Target, NapD protein from Planctomycetota: MPTSGLVITFESEISDRDELLRLLRADPMITVGVVQDNKCAIVLESDSKQQDREYWEWIRSLAGVADLQVAFIGFEEGPESEPPA

Starting antibody Fv (chains H: and L:, numbered sequentially; target residues have no prefix): VH: EVQLQESGPSLVKPSQTLSLTCSVTGDSVSNYFWSWIRKFPGNKLEYMGYITPRGIAAYHPSLKSRISITRDTSKNQHYLQLSSVTTEDTATYYCANLFLGYWGEGTLVTVSA VL: DIVLTQSPATLSVTPGDSVSLSCRASQSISNSLHWYQQKSHESPRLLIKYANKRLSGIPSRFSGSGSGTDFTLSINSVETEDFGMYFCQQGTLTPSTFGGGTKLEIK

The two are predicted to dock like this:
């Protein structure tokens, strides 16, 4: 079961951010973390690598998302260390 | 192998609701994003909307007031409903996973009095 | 919405010819452009993703190029099974859009 740590960078529109966060929180595969400044960390727990790729494209396509960075990828139930830069 | 098959009425009267079923075989409906696309006479394709692996749907803004995409995981199916149809909704309707290029055969729906 | 303009609308060729089909976007879409083939009475067949990534099982005579606003699908030495409609698509989910298509027909 893949686990992805992702960082969303928001566009500056405040109404887009609220709707976007509600959409993300509605998906049980997504855990929404702390919103700080114009960024938000999320955790995606998907069923496959293919589903990860579809979710990553989906999140990038949402109104109010300026960027999506993949901070780490895990393939086990437990957490994995972030790869060295 | 994942296969998709659309089903539903081929003729619908204006003002009625068009209801289509996409049957998924070879894998679970919960494993993919599923989209609905239609092709008008004259070969124009229109993206209608999608449903996520967890059943959350989103729609093209031009259709948002009259479209619904839902699923039933126990039947391994997802559905399109389009309300208040007019003759301009006459098209071939497809269900698809656009990431992998899985498409149903398509079903022609004619809206006519 | 992003408008995709395909040209020419119709392209008449003889098997063995090499051809190029154009798709132009109304604003930059980076490499988020995909190519489909659709023959009569068949479903669309995805050929190329992200401008130039050919899907498994697609013949090597098909190739894609371009980025930003101008994209090209090339068919090197057209075969009889290649005749039909070709569409470009930007994006994969809402609000994805499709081009009007190019008909590739036998001369």
């Amino acid at each position: 079961m893949p686990t992805s740590g992702l960082v969303i960078t928001f566009e500056s529109e405040i109404s887009d951010r609220d709707e976007l966060l509600r959409l993300l929180r509605a998906d049980p595969m997504i855990t929404v973390g702390v919103v700080q400044d114009n960024k938000c960390a999320i955790v995606l727990e998907s069923d496959s690598k293919q589903q990860d790729r579809e979710y990553w494209e989906w999140i990038r396509s949402l109104a109010g998302v300026a960027d999506l960075q993949v901070a780490f990828i895990g393939f086990e139930e437990g957490p994995e260390s972030e790869p060295p830069a | 192998e994942v296969q998709l098959q659309e089903s539903g009425p081929s003729l619908v009267k204006p003002s009625q609701t068009l209801s289509l079923t996409c049957s998924v075989t070879g894998d679970s409906v919960s494993n993919y994003f599923w989209s609905w696309i239609r092709k008008f006479p004259g070969n124009k394709l229109e993206y209608m909307g999608y449903i996520t692996p967890r059943g959350i749907a989103a729609y093209h803004p031009s259709l948002k007031s009259r479209i619904s995409i839902t699923r039933d995981t126990s039947k391994n199916q997802h559905y399109l409903q389009l309300s208040s149809v007019t003759t301009e909704d006459t098209a071939t309707y497809y269900c698809a996973n656009l990431f992998l290029g899985y498409w149903g055969e398509g079903t022609l729906v004619t809206v006519s009095a | 919405d992003i408008v995709l303009t395909q040209s020419p609308a119709t392209l008449s060729v003889t098997p063995g010819d090499s051809v190029s089909l154009s798709c132009r976007a109304s604003q930059s879409i980076s490499n988020s452009l995909h190519w489909y083939q659709q023959k009569s009475h068949e479903s669309p067949r995805l050929l190329i993703k992200y401008a130039n990534k050919r899907l498994s099982g697609i013949p090597s005579r098909f190739s894609g190029s371009g980025s930003g606003t101008d994209f090209t699908l090339s068919i090197n030495s057209v075969e009889t099974e290649d005749f039909g409609m070709y569409f470009c698509q930007q994006g994969t989910l809402t609000p994805s859009t499709f081009g009007g298509g190019t008909k590739l027909e036998i001369k």

All structures and binding effects here are computed, not measured, and may be mistaken.

## Variant 1: CDR-H1

What does H:Ser30→Thr + H:Tyr32→Trp do? The serine's backbone hydrogen-bonds to Gln51, and the tyrosine brushes Gln50 and Glu54.

Prediction: A loss against the starting design, our first reference. No reliable pose emerges, and neither enlargement can be blamed alone.

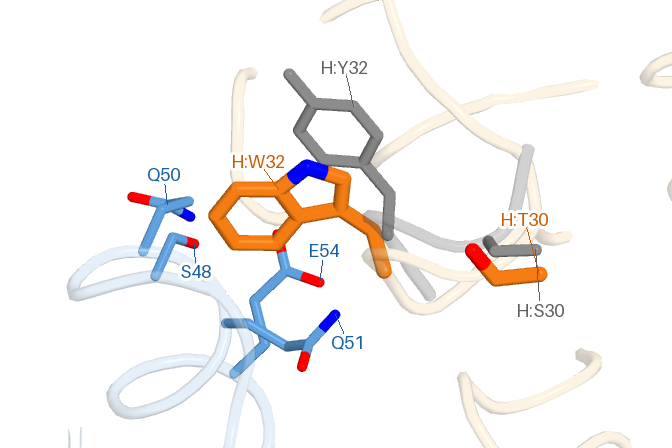
H:Ser30→Thr + H:Tyr32→Trp overlaid on the earlier pose near Gln50, Gln51 and Glu54, with old side chains gray, new ones orange and target residues blue. Dashes in these pictures mark polar contacts in a single prediction; some don't hold up in repeat predictions, and the text doesn't count them.

## Variant 2: A larger ring

H:Tyr50, in CDR-H2, rests against Trp58 and hydrogen-bonds to it. How does H:Tyr50→Trp fare?

Prediction: It ranks far worse, with an uncertain pose. The bulkier ring may not fit beside Trp58.

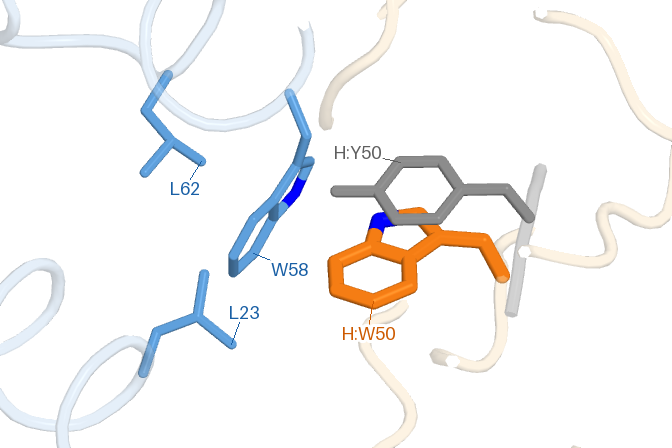
H:Tyr50→Trp near Leu23, Trp58 and Leu62.

## Variant 3: Ring to charge

Can H:Tyr50→Arg serve as Trp58's partner?

Prediction: A large loss, again without a dependable pose. Arginine can donate hydrogen bonds, but probably cannot reproduce tyrosine's geometry.

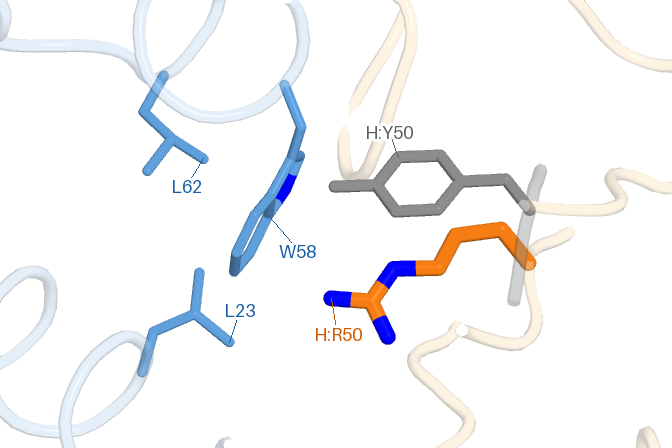
H:Tyr50→Arg near Leu23, Trp58 and Leu62.

## Variant 4: Two heavy-chain loops

H:Pro53 sits against Gln51 and Tyr55, and H:Leu100 against Gln50. What about H:Pro53→Ser + H:Leu100→Tyr?

Prediction: Computed affinity decreases sharply, and the pose is unresolved. Losing proline may loosen CDR-H2, though the new tyrosine could also be responsible.

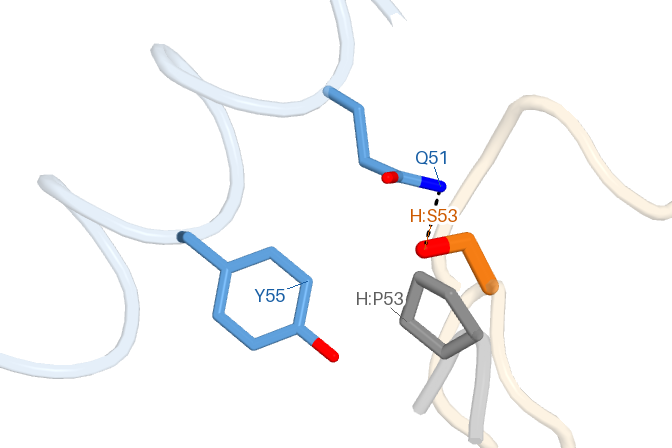
H:Pro53→Ser beside Gln51 and Tyr55.

## Variant 5: Removing a hydroxyl

H:Tyr50→Phe keeps the ring that meets Trp58 but drops the hydroxyl. Does that matter?

Prediction: The variant ranks worse, though less severely than tryptophan or arginine. Its pose is uncertain, but the series suggests that both ring shape and hydrogen bond contribute.

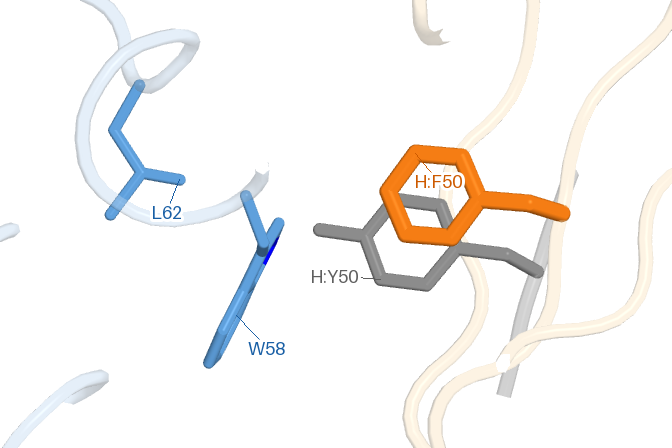
H:Tyr50→Phe near Trp58 and Leu62.

## Variant 6: Facing Glu54

H:Asn97, in CDR-H3, hydrogen-bonds to Glu54. What does H:Asn97→Lys bring?

Prediction: Essentially no change. The lysine only grazes Glu54, so opposite charges yield no salt bridge here. The reference stays.

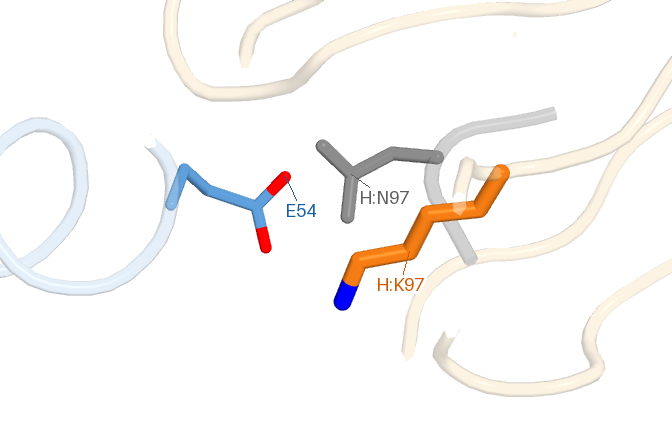
H:Asn97→Lys beside Glu54.

## Variant 7: CDR-L3

L:Thr92 hydrogen-bonds to Glu57. What follows from L:Thr92→Lys?

Prediction: A large gain, making this the reference. The lysine makes only glancing contact with Arg60 and Ser61, but L:Thr94 now hydrogen-bonds to Ser61 and H:Phe99 reaches Arg53, while L:Leu93 leaves Trp58. The benefit may come from the loop settling differently at the helix's end.

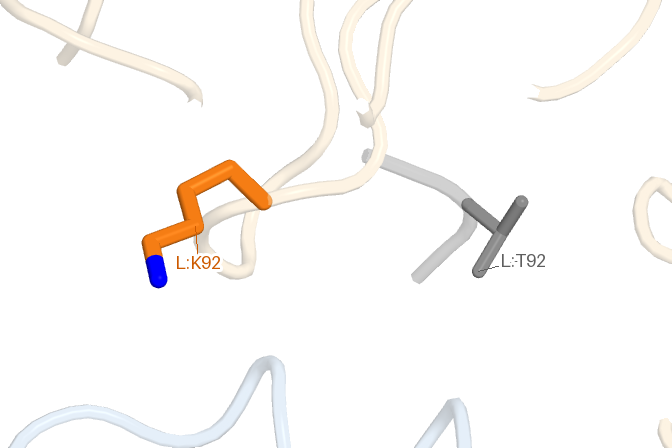
L:Thr92→Lys with the old binder overlaid on the new pose, and no target residue near enough to draw.

## Variant 8: The next position

L:Leu93 now lightly touches Ser61, Leu62 and Ala63. How does L:Leu93→Phe compare?

Prediction: Modelled affinity is lower. The ring merely skims Ser61, so its bulk apparently buys no packing.

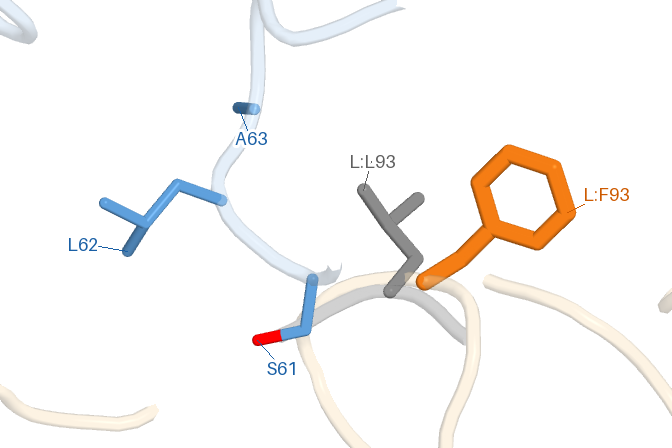
L:Leu93→Phe near Ser61, Leu62 and Ala63.

## Variant 9: A shorter side chain

H:Arg54, in CDR-H2, lies against Pro28 and Met29 and forms a salt bridge with Asp47. What happens with H:Arg54→Ser?

Prediction: It ranks better and becomes the reference. Serine keeps the Pro28 contact and hydrogen-bonds to Asp27 and Tyr55. These short-range bonds may be worth more than a salt bridge from a long, flexible side chain.

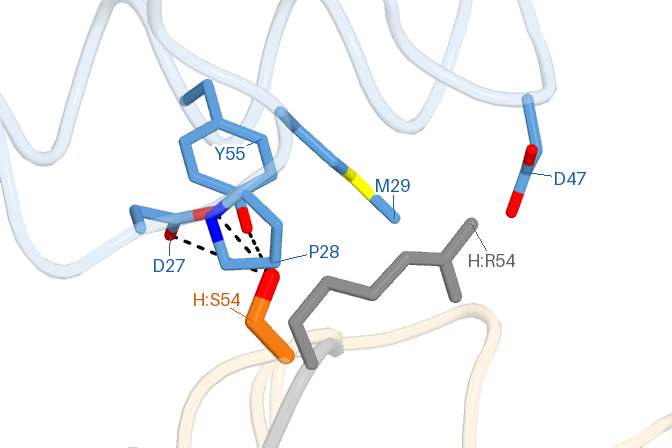
H:Arg54→Ser among Asp27, Pro28, Met29, Asp47 and Tyr55.

## Variant 10: Aromatic to branched

H:Phe33, in CDR-H1, nestles against Glu54, Tyr55 and Trp58, its backbone hydrogen-bonding to Glu54. What is the effect of H:Phe33→Leu?

Prediction: It is expected to diminish binding. The backbone bond survives, but leucine packs only against Trp58, probably underfilling the site.

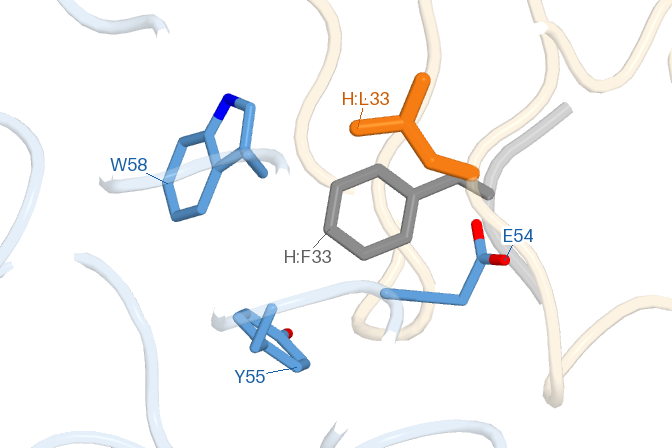
H:Phe33→Leu beside Glu54, Tyr55 and Trp58.

## Variant 11: A CDR-H2 pair

How does H:Tyr50→Phe + H:Pro53→Arg do? The original residues contact Trp58 and the Gln51/Tyr55 patch, respectively.

Prediction: Far worse in rank, with no trustworthy pose. Phenylalanine alone was unfavorable earlier, and replacing proline may compound that.

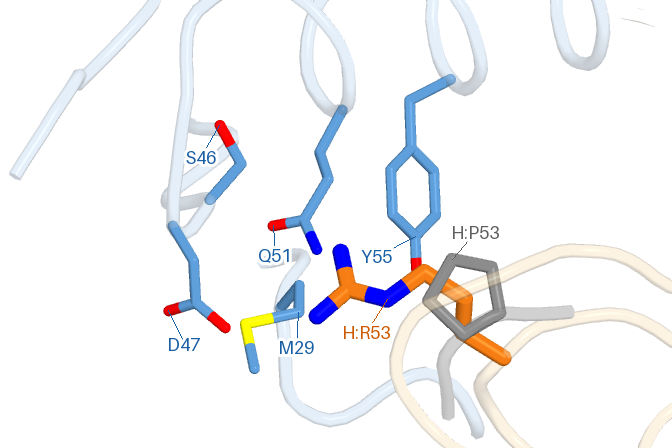
H:Pro53→Arg near Asp47, Gln51 and Tyr55.

## Variant 12: CDR-L2

L:Tyr50 leans on Glu57 and hydrogen-bonds to it. What does L:Tyr50→Asn change?

Prediction: Modelled affinity holds about level, and the reference stays. Asparagine makes no lasting target contact, suggesting that this tyrosine contributes little.

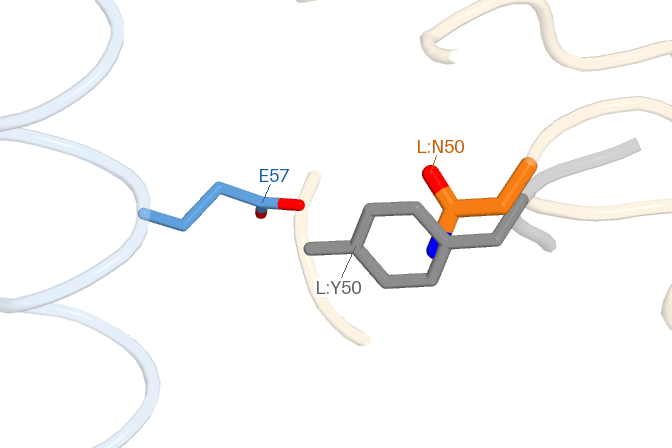
L:Tyr50→Asn near Glu57.

## Variant 13: Both chains

H:Phe33 contacts Glu54, Tyr55 and Trp58, while L:Tyr50 meets Glu57. What comes of H:Phe33→Arg + L:Tyr50→His?

Prediction: A large loss. The antibody adopts a different pose, with arginine bonding to the backbone of Arg60, Val65 and Ala66, and histidine grazing Asp16. Since L:Tyr50 seemed dispensable, the charge at H:33 is the likelier cause, though it is not tested alone.

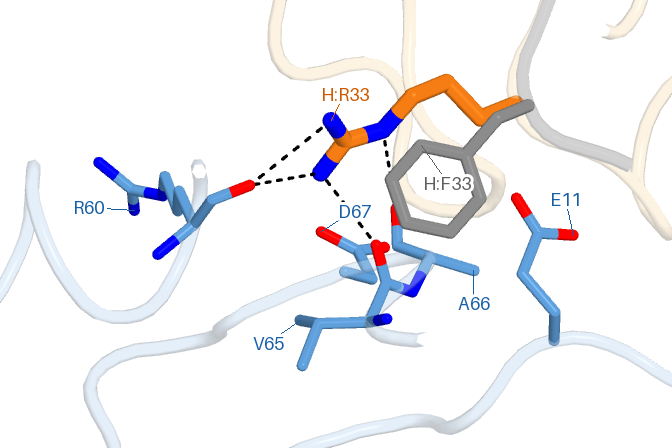
H:Phe33→Arg near Arg60, Val65 and Ala66, with the old binder overlaid on the new pose.

## Variant 14: Adding a hydroxyl

What if H:Phe33→Tyr puts a hydroxyl on the ring facing Glu54, Tyr55 and Trp58?

Prediction: Computed affinity is much lower. Tyrosine keeps the same contacts, and small shifts elsewhere do not explain so large a drop. Burying an unpartnered hydroxyl is one possibility.

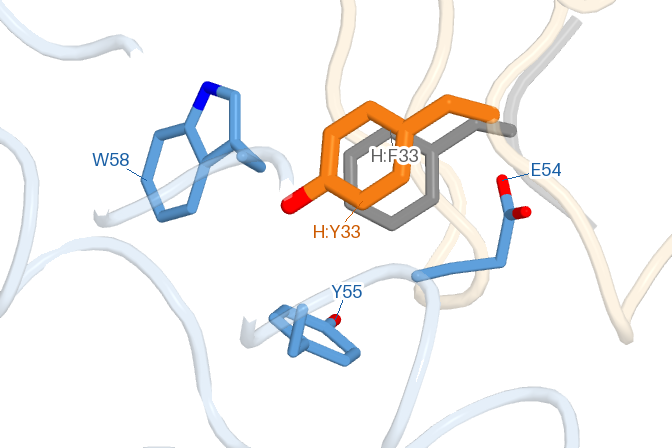
H:Phe33→Tyr beside Glu54, Tyr55 and Trp58.

## Variant 15: Aromatic to flexible

How does H:Phe33→Met suit that same patch?

Prediction: It ranks about even, so phenylalanine stays. Methionine preserves the backbone bond and the packing with Glu54, Tyr55 and Trp58. Nonpolar reach seems to matter more than aromaticity.

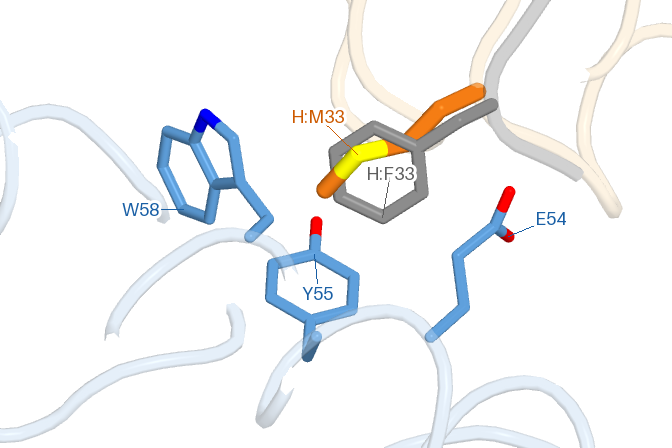
H:Phe33→Met beside Glu54, Tyr55 and Trp58.

## Variant 16: Beside Asp27

H:Ser54 hydrogen-bonds to Asp27 and Tyr55, and H:Ile56 rests on Ala26 and Asp27. What does H:Ser54→Leu + H:Ile56→Val do?

Prediction: Expected affinity decreases steeply. Leucine lies against Pro28 and Met29 without serine's hydrogen bonds, and valine hardly reaches Ala26. Either could account for the drop.

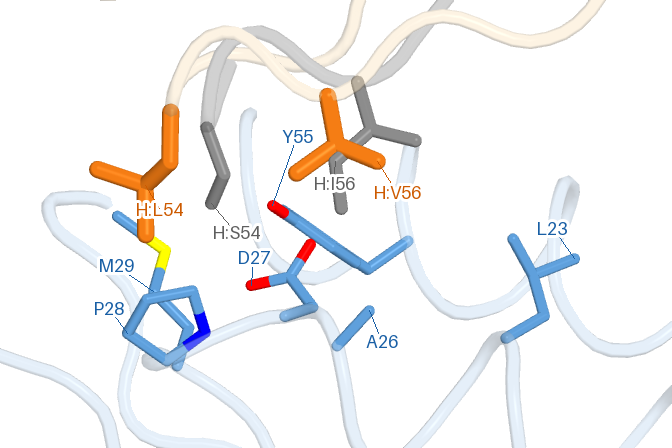
H:Ser54→Leu + H:Ile56→Val near Ala26, Asp27, Pro28, Met29 and Tyr55.

## Variant 17: Two charges

H:Ala58, in CDR-H2, has no consistent target contact, while H:Leu100 sits against Gln50. How does H:Ala58→Glu + H:Leu100→Lys fare?

Prediction: A gain, and a new reference. Glutamate forms a salt bridge with Arg22 and packs against Leu23, despite the like charge of nearby Glu19. Lysine only brushes Gln50 and Glu54. The salt bridge is a plausible cause, but neither substitution is tested separately.

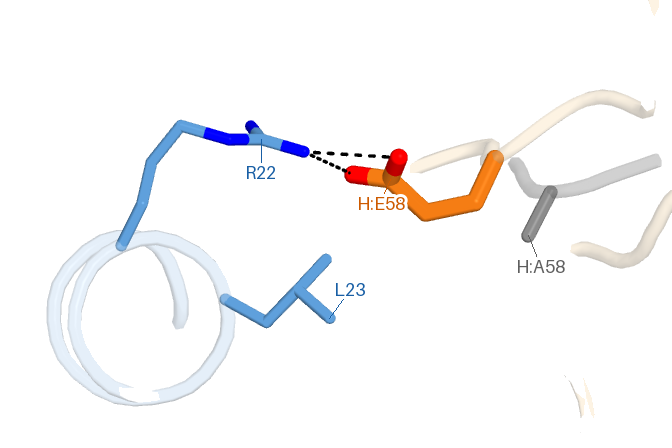
H:Ala58→Glu beside Arg22 and Leu23.

## What the target wants

Variant 17 is the best overall, carrying L:Thr92→Lys + H:Arg54→Ser + H:Ala58→Glu + H:Leu100→Lys. It ranks far better than the start, with a confidently modelled interface.

Final sequence: VH: EVQLQESGPSLVKPSQTLSLTCSVTGDSVSNYFWSWIRKFPGNKLEYMGYITPSGIAEYHPSLKSRISITRDTSKNQHYLQLSSVTTEDTATYYCANLFKGYWGEGTLVTVSA VL: DIVLTQSPATLSVTPGDSVSLSCRASQSISNSLHWYQQKSHESPRLLIKYANKRLSGIPSRFSGSGSGTDFTLSINSVETEDFGMYFCQQGKLTPSTFGGGTKLEIK

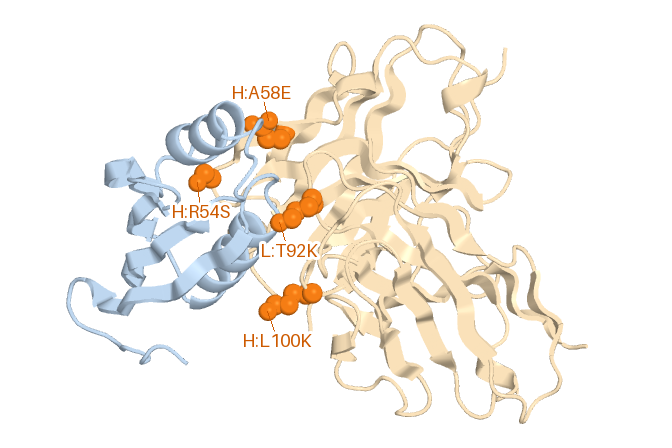
The final complex, with the target pale blue, the binder pale orange and substituted side chains as orange spheres.

The predictions favor a close fit around the helix bearing Glu54, Tyr55 and Trp58. That means tyrosine at H:50, for its ring and hydrogen bond, and phenylalanine or methionine at H:33. Proline at H:53 seems worth keeping, though it is only ever replaced alongside another residue.

Around this core, they favor polar side chains: a small serine at H:54 for Asp27 and Tyr55, and probably glutamate at H:58 for Arg22, introduced together with lysine at H:100. Lysine at L:92 gives the largest predicted gain. In the final model it hydrogen-bonds to the backbone of Arg60, Leu62 and Val65, plausibly capping the helix's end.

L:50 tolerates asparagine, and H:97 lysine. The predictions argue against tryptophan, arginine or phenylalanine at H:50; leucine, tyrosine and probably arginine at H:33; phenylalanine at L:93; and combining leucine at H:54 with valine at H:56.